A beta strand with an open edge poses a particular chemical problem: its backbone offers hydrogen bonds to almost any partner strand, so specificity has to come from the side chains, which here mix greasy groups with both kinds of charge. The target is general transcription and DNA repair factor IIH subunit TFB5 from Microstromatales incertae sedis, and the design is a 77-residue minibinder.

Target sequence: MRAIRSTLLTCDAALKQLLLSLEESRPNNARFVIEDLDETHLLVDSSMVDEIRSLLQEELDKNSWSLQEGA

Starting binder: PLNKGEPFTLAEALRDLAENGEDADTRRIFVRKKGESHFRRYDAPYSPDYTLKDAIEASIRAYGLSKDDVEFIIVLN

Predicted complex (target, then binder):
């Protein structure tokens, strides 16, 4: 039996699909999605929340989504 | 309105799951508002027509919480 702390994330559909794509590219031991609840909610491992933020920021930077140049 | 569910610390919830958590007819989860120190137990039906999503949504309503502001302890296979 494995008990896991989980956080329900609220995100728009585009952000949710980005997160699912990022998770799919990771090794099985680094995946963070537990359950896809609905179009705007995703259940994730609570211990991964900060890493998820970092992954998302990295991906936005790589895709040249430069709304602001302030790094 | 606030409910009267018994509060559990993280350690207490994990112990309860280890000792009492598996039942053929029941899915046990723990839910809290983000930032709180304690969880509340919710026992949902375990059936083909009652999913983890259903249990999560029911626990949120039972304790008057919000989908935008919740954390859980759940059991994975």
């Amino acid at each position: 039996m494995r008990a896991i702390r989980s956080t329900l994330l609220t995100c728009d559909a585009a952000l949710k699909q980005l997160l699912l794509s990022l998770e799919e590219s990771r090794p099985n031991n680094a995946r963070f999605v537990i359950e896809d609840l609905d179009e705007t909610h995703l259940l994730v491992d609570s211990s991964m929340v900060d890493e998820i933020r970092s992954l998302l920021q990295e991906e936005l930077d790589k895709n040249s989504w430069s709304l602001q140049e302030g790094a | 309105p606030l409910n009267k569910g018994e509060p559990f610390t993280l350690a207490e919830a994990l112990r309860d799951l280890a000792e009492n958590g598996e039942d053929a007819d029941t899915r046990r989860i723990f839910v809290r508002k983000k930032g709180e120190s304690h969880f509340r137990r919710y026992d949902a039906p375990y059936s083909p027509d009652y999913t983890l999503k259903d249990a999560i949504e029911a626990s949120i309503r039972a304790y008057g919480l919000s989908k935008d502001d919740v954390e859980f302890i759940i059991v994975l296979n």

Every structure and binding outcome here is computed, and none is measured. The binder starts with its third strand paired along the target's Arg2 to Leu8, and its second helix against the target's Glu35 and Leu37.

## Step 1: Lys4 and Val75

The binder takes two replacements, lysine 4 to tyrosine and valine 75 to phenylalanine. Lys4, in a loop, has no lasting target contact, while Val75, in the third strand, rests against target Met1. When the pair is modeled, the complex is greatly stabilized, and this becomes the running best.

The strand pairing slips by one residue: binder Glu71, Ile73 and Phe75 now make backbone hydrogen bonds with target Leu8, Ser6 and Ile4. Phe75 also lies against the Ile4 side chain, while Tyr4 stays clear of the target. The ring plausibly favors this new register, though the two replacements arrive together.

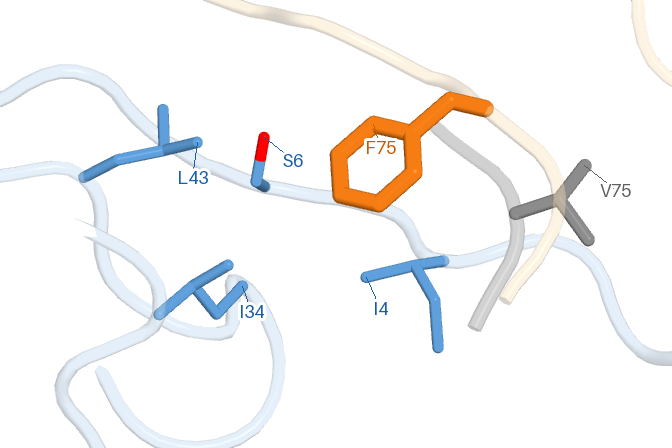
Valine 75 to phenylalanine, old binder overlaid on the new pose, with the old side chain gray, the new one orange, and target Ile4, Ser6, Ile34 and Leu43 blue. Here and below, any dashes link polar atoms that lie close in one sampled model; the description keeps to bonds found in a majority of the models.

## Step 2: Phe72

Next is phenylalanine 72 to glutamate, in the same strand. In the shifted pose, the ring only grazes target Ser6, Thr7 and Ser46. This variant's predicted engagement with the target intensifies, making it the running best.

Glu72 forms a salt bridge with target Arg5, and binder Leu10 and Ile74 also settle against that arginine. An underused ring has apparently been traded for a complementary charge.

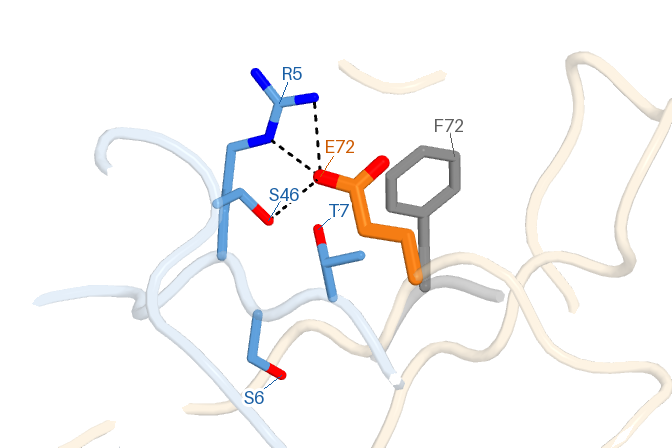
Phenylalanine 72 to glutamate, with target Arg5, Ser6, Thr7 and Ser46.

## Step 3: Lys67 and Leu76

This step combines lysine 67 to proline with leucine 76 to arginine. The loop residue Lys67 touches target Leu8, Leu37 and His41 and forms a salt bridge with Asp38; Leu76 covers target Met1, Arg2 and Ala3. If both were made, binding would probably be compromised, so the running best stands.

Pro67 keeps only Leu8 and His41, and Arg76 only Met1. Either the lost salt bridge or the reduced packing at the strand's end could be responsible.

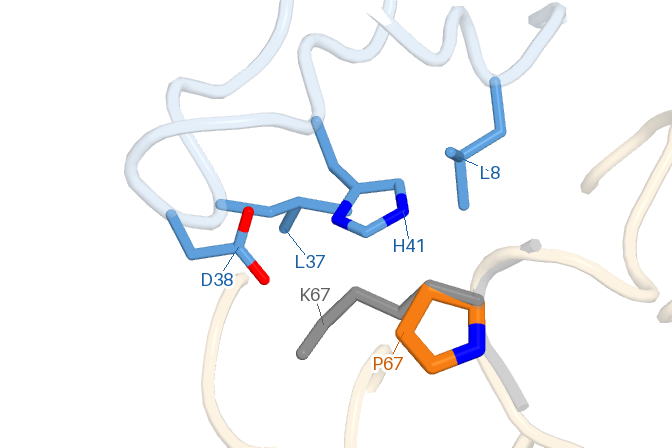
Lysine 67 to proline, with target Leu8, Leu37, Asp38 and His41.

## Step 4: Lys67 and Ile74

Lysine 67 to serine comes with isoleucine 74 to aspartate. Lys67 again starts with its reach to target Asp38, and Ile74 leans on target Arg5. The modeled complex is destabilized, and both are dropped.

Ser67 touches only His41. Asp74 stays against Arg5 without forming a salt bridge, so it seems to offer little compensation for the one lost at 67.

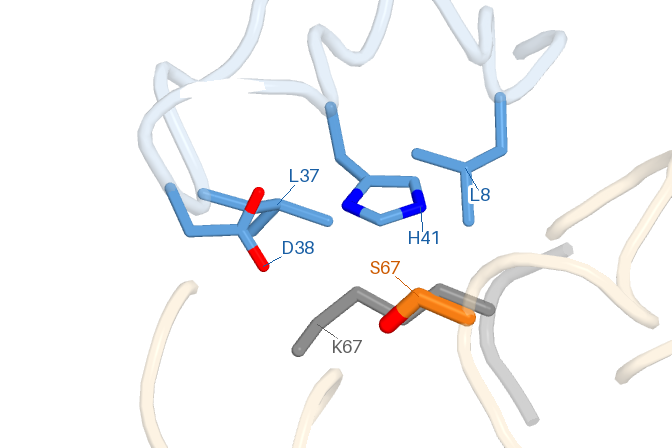
Lysine 67 to serine, with target Leu8, Leu37, Asp38 and His41.

## Step 5: Glu72 and Phe75

Glutamate 72 to phenylalanine and phenylalanine 75 to valine replace the binder's partners for target Arg5 and Ile4. Predicted engagement fades sharply, and the running best stays.

No reliable bound arrangement emerges. This variant is simply the starting binder plus Tyr4, which suggests that the tyrosine alone cannot account for the earlier gains.

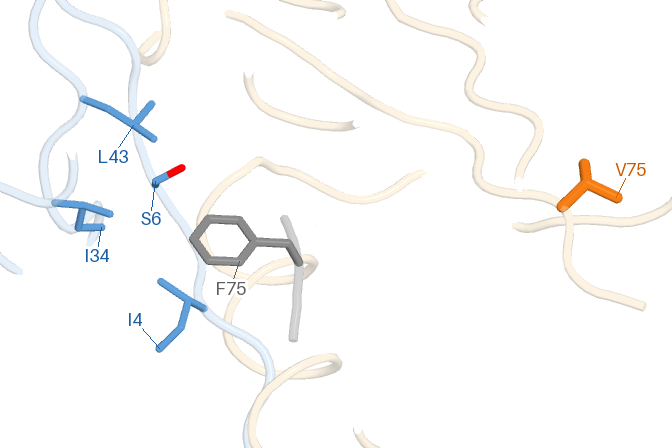
Phenylalanine 75 to valine, overlaid on the earlier pose, with target Ile4, Ser6, Ile34 and Leu43.

## Step 6: Leu65

Leucine 65 to phenylalanine changes a binder loop residue with no stable target contact. Binding would probably be essentially untouched, and the replacement is not kept.

Phe65 does not reach the target either, so its extra surface presumably adds nothing.

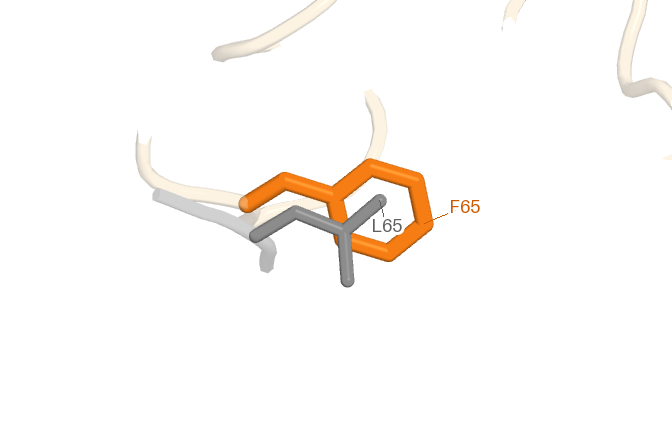
Leucine 65 to phenylalanine, with no target residue near enough to draw.

## Step 7: Leu17

In the binder's first helix, leucine 17 to tyrosine enlarges a side chain that just brushes target Ala3. When this is modeled, the complex is destabilized, so leucine stays.

Tyr17 sits more fully against Ala3, and binder Phe75 picks up target Ile34. Binder Arg32 also comes close to target Arg5, which may be repulsive, but the contacts do not clearly explain the loss.

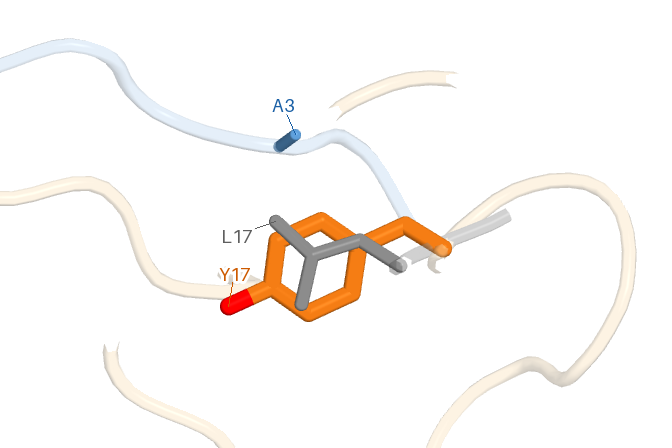
Leucine 17 to tyrosine, with target Ala3.

## Step 8: Glu71 and Ile74

The replacements are glutamate 71 to arginine and isoleucine 74 to valine. Glu71 pairs with target Leu8 through the backbone, and Ile74 contacts target Arg5. Engagement likely remains steady, and the running best is unchanged.

Both contacts survive. Position 71 probably tolerates a charge reversal because its bond uses the main chain, and valine preserves the branched, nonpolar character at 74.

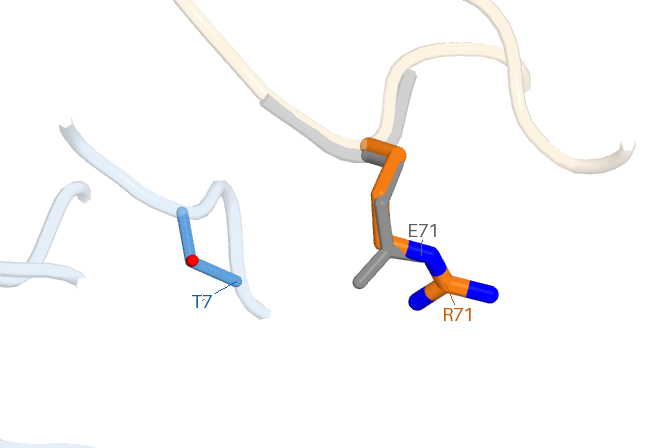
Glutamate 71 to arginine, with target Thr7.

## Step 9: Glu22 and Leu65

Glutamate 22 to proline joins leucine 65 to phenylalanine, both in binder loops. Glu22 rests on target Met1, while Leu65 is away from the interface. If these were made, binding would probably be about the same; neither is carried forward.

Neither new residue holds a target contact, so the touch between Glu22 and Met1 looks dispensable.

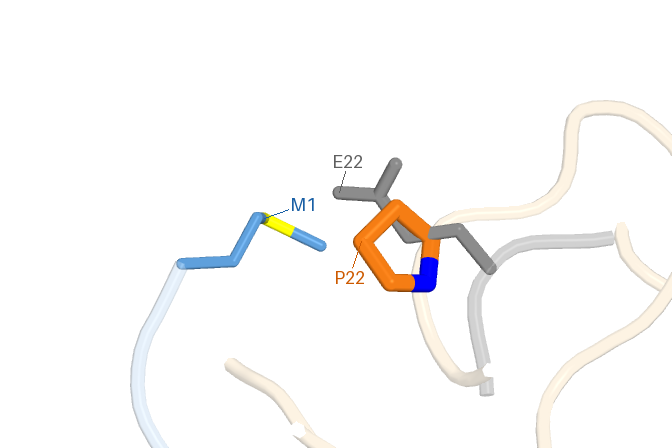
Glutamate 22 to proline, with target Met1.

## Step 10: Glu72 and Ile73

This step pairs glutamate 72 to lysine with isoleucine 73 to arginine. Glu72 holds the salt bridge to target Arg5, while Ile73 hydrogen-bonds through its backbone to target Ser6 and nestles against Leu43. The modeled complex is severely destabilized, and the variant is discarded.

The prediction finds no dependable pose. Lysine would face a like charge, and arginine would bring a charge to a greasy contact; either could be enough.

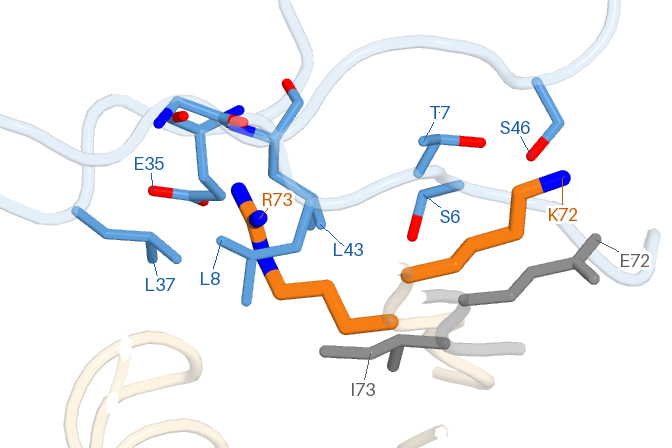
Glutamate 72 to lysine and isoleucine 73 to arginine, overlaid on the earlier pose, with target residues including Ser6, Leu8, Leu37 and Leu43.

## Step 11: Leu10

Leucine 10 to arginine alters a first-helix residue lying against target Arg5. The variant's engagement likely holds steady, and the running best keeps its leucine.

Arg10 maintains the contact despite the like charge. Perhaps its long side chain supplies similar packing while the charged tip stays solvated.

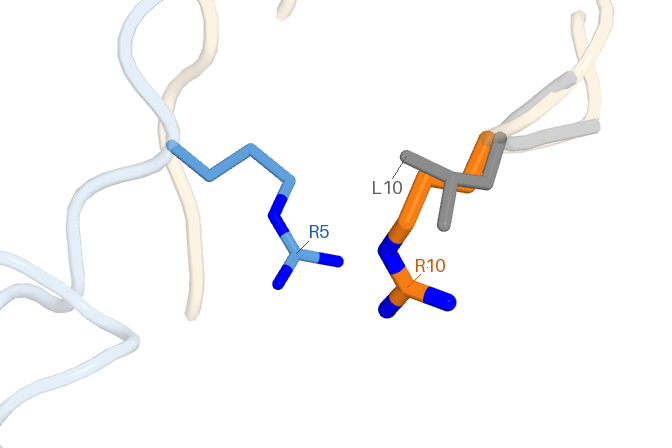
Leucine 10 to arginine, with target Arg5.

## Step 12: Glu22 and Ile74

Glutamate 22 to serine and isoleucine 74 to histidine change residues touching target Met1 and Arg5, respectively. Binding would probably be compromised, so both are left behind.

Ser22 hardly reaches Met1. His74 still contacts Arg5, as binder Leu14 now does, but the Glu72 salt bridge disappears. Since position 22 tolerated proline, the likelier cause is histidine disturbing the arrangement around Arg5.

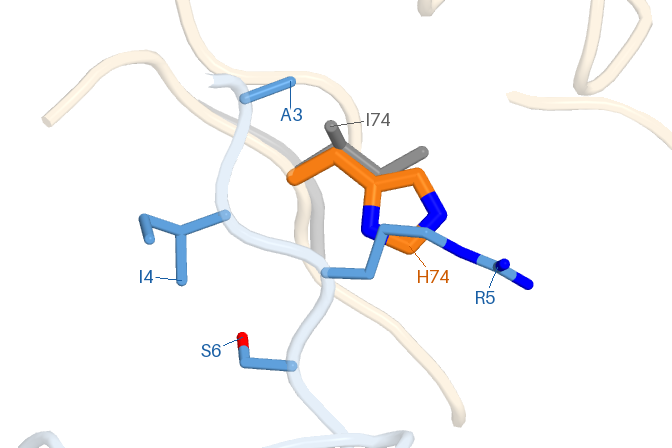
Isoleucine 74 to histidine, with target Ala3, Ile4, Arg5 and Ser6.

## Step 13: Asp68

Aspartate 68 to glutamate lengthens a binder loop residue that hydrogen-bonds to target His41. When it is modeled, the complex is essentially unaffected, and aspartate stays.

Glu68 makes the same bond, suggesting that the loop can absorb an extra methylene.

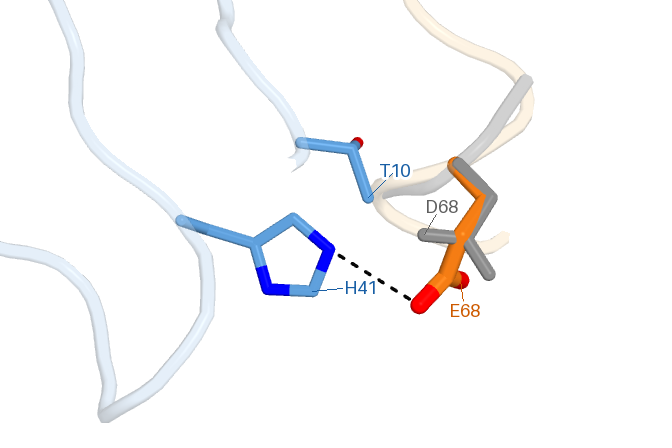
Aspartate 68 to glutamate, with target Thr10 and His41.

## Step 14: Glu22

Glutamate 22 to alanine trims the binder side chain that meets target Met1. Predicted engagement remains level, leaving the running best in place.

Ala22 loses the contact at no evident cost, which supports reading this position as peripheral.

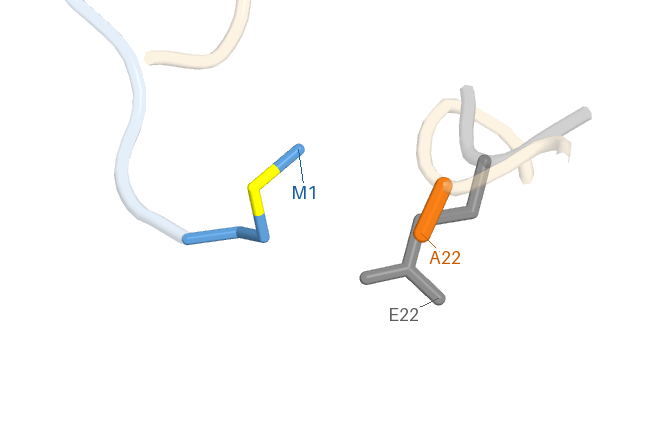
Glutamate 22 to alanine, with target Met1.

## Step 15: Glu71 and Ile73

Glutamate 71 to valine accompanies isoleucine 73 to serine. The old residues pair with target Leu8 and Ser6, and Ile73 also touches target Leu43. If both were made, binding would probably suffer, so neither is adopted.

The backbone bonds persist, and Ser73 adds a hydrogen bond to Ser6 but gives up Leu43, which binder Ile56 now contacts. The polar gain may not repay the lost hydrophobic packing, although Val71 could contribute too.

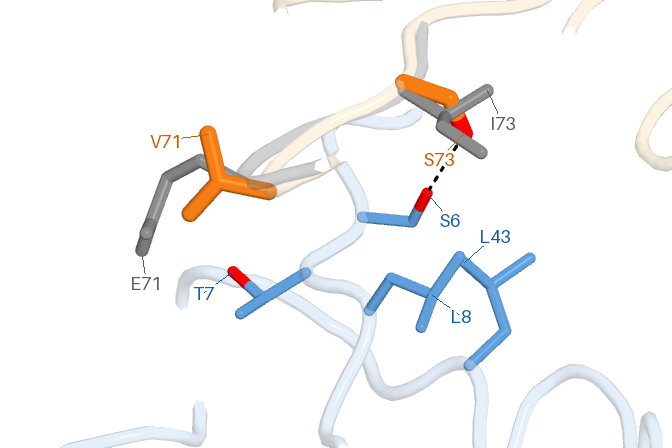
Isoleucine 73 to serine and glutamate 71 to valine, with target Ser6, Thr7, Leu8 and Leu43.

## Step 16: Phe75

Phenylalanine 75 to valine now appears alone, replacing a residue that meets target Ile4 with both backbone and ring. The modeled complex is destabilized, and Phe75 is retained.

Val75 keeps the backbone bond but loses the packing, and binder Arg32 approaches target Arg5. This isolates a benefit of phenylalanine, probably its greater nonpolar reach. The only difference from step 5 is Glu72, so the milder loss here also supports the glutamate.

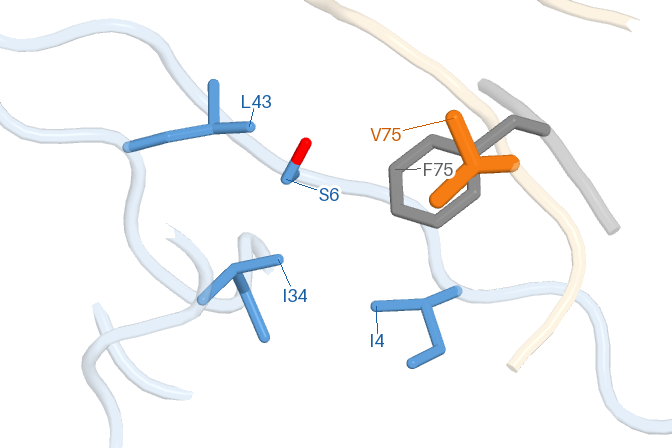
Phenylalanine 75 to valine, with target Ile4, Ser6, Ile34 and Leu43.

## Step 17: Asp68

Aspartate 68 to asparagine neutralizes the binder's hydrogen-bonding partner for target His41. Engagement likely stays much the same, and the running best holds.

Asn68 preserves the bond, so the negative charge appears unnecessary.

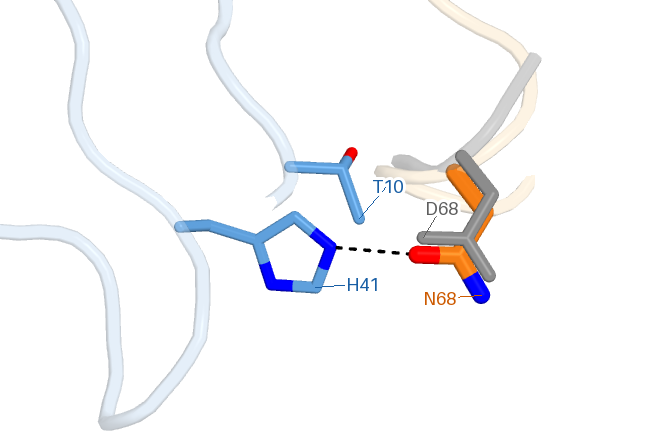
Aspartate 68 to asparagine, with target Thr10 and His41.

## Step 18: Ile56 and Phe75

Isoleucine 56 to serine is combined with phenylalanine 75 to leucine. Ile56, in the second helix, lightly touches target Leu37 and Leu43, while Phe75 covers target Ile4. Binding would probably be badly compromised, and the pair is set aside.

Ser56 loses touch with the target, and Leu75 keeps only its backbone bond. Binder Lys67 and Leu76 also lose target Leu8 and Ala3, and Ile73 loses a hydrogen bond to Ser6. Shrinking two hydrophobic side chains may loosen the whole interface, though their shares cannot be separated.

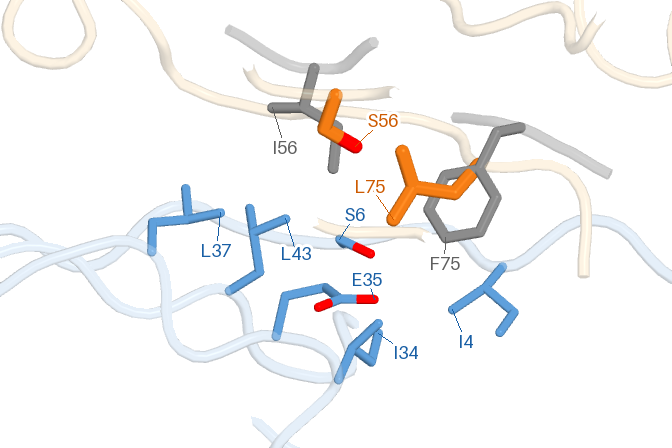
Phenylalanine 75 to leucine and isoleucine 56 to serine, with target Ile4, Ser6, Ile34, Glu35, Leu37 and Leu43.

## Step 19: Glu22 and Phe75

Glutamate 22 to valine and phenylalanine 75 to valine replace residues contacting target Met1 and Ile4. When they are modeled, the complex is destabilized, and neither is kept.

Val22 still touches Met1, but Val75 again loses the side-chain contact with Ile4, and binder Lys67 slips off target Leu8. Given step 16, the missing ring is the likely cause.

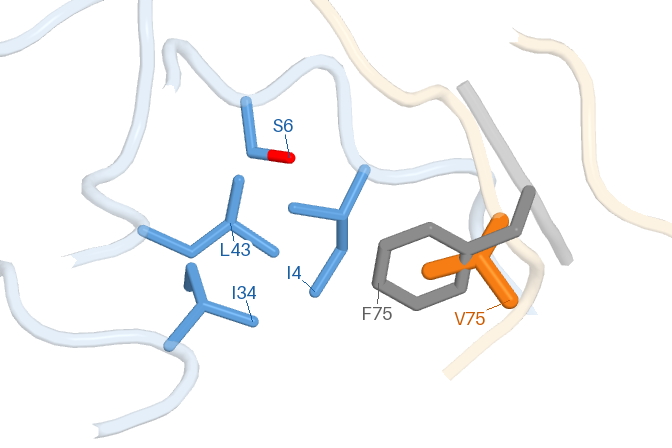
Phenylalanine 75 to valine, with target Ile4, Ser6, Ile34 and Leu43.

## What this target wants

The overall best is the step 2 design, carrying Tyr4, Glu72 and Phe75, and it is predicted to bind far better than the start.

Final binder: PLNYGEPFTLAEALRDLAENGEDADTRRIFVRKKGESHFRRYDAPYSPDYTLKDAIEASIRAYGLSKDDVEEIIFLN

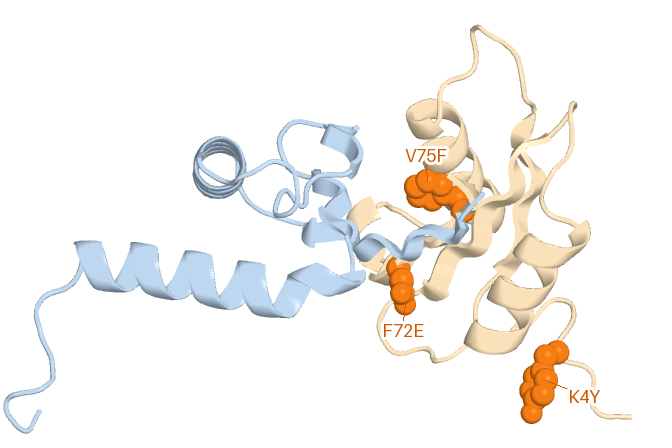
The whole final complex, with the target pale blue, the binder pale orange, and side chains that differ from the start as orange spheres.

The predictions favor a strand in which binder positions 71, 73, 75 and 77 pair with target Leu8, Ser6, Ile4 and Arg2. The best-supported side chains are phenylalanine at 75, against target Ile4, and glutamate at 72, opposite target Arg5. With less certainty, because they were only changed in pairs, the predictions favor branched hydrophobic binder residues at 56, 73 and 74, leucine at 76, and lysine at 67 to reach target Asp38.

Binder positions 10, 22, 65 and 71 tolerate some quite different side chains, and 68 accepts aspartate, glutamate or asparagine as a partner for target His41. The models argue against shrinking Phe75, putting tyrosine at 17, giving up the salt bridges at 67 and 72, or placing polar groups where the binder meets the target's Leu37 and Leu43.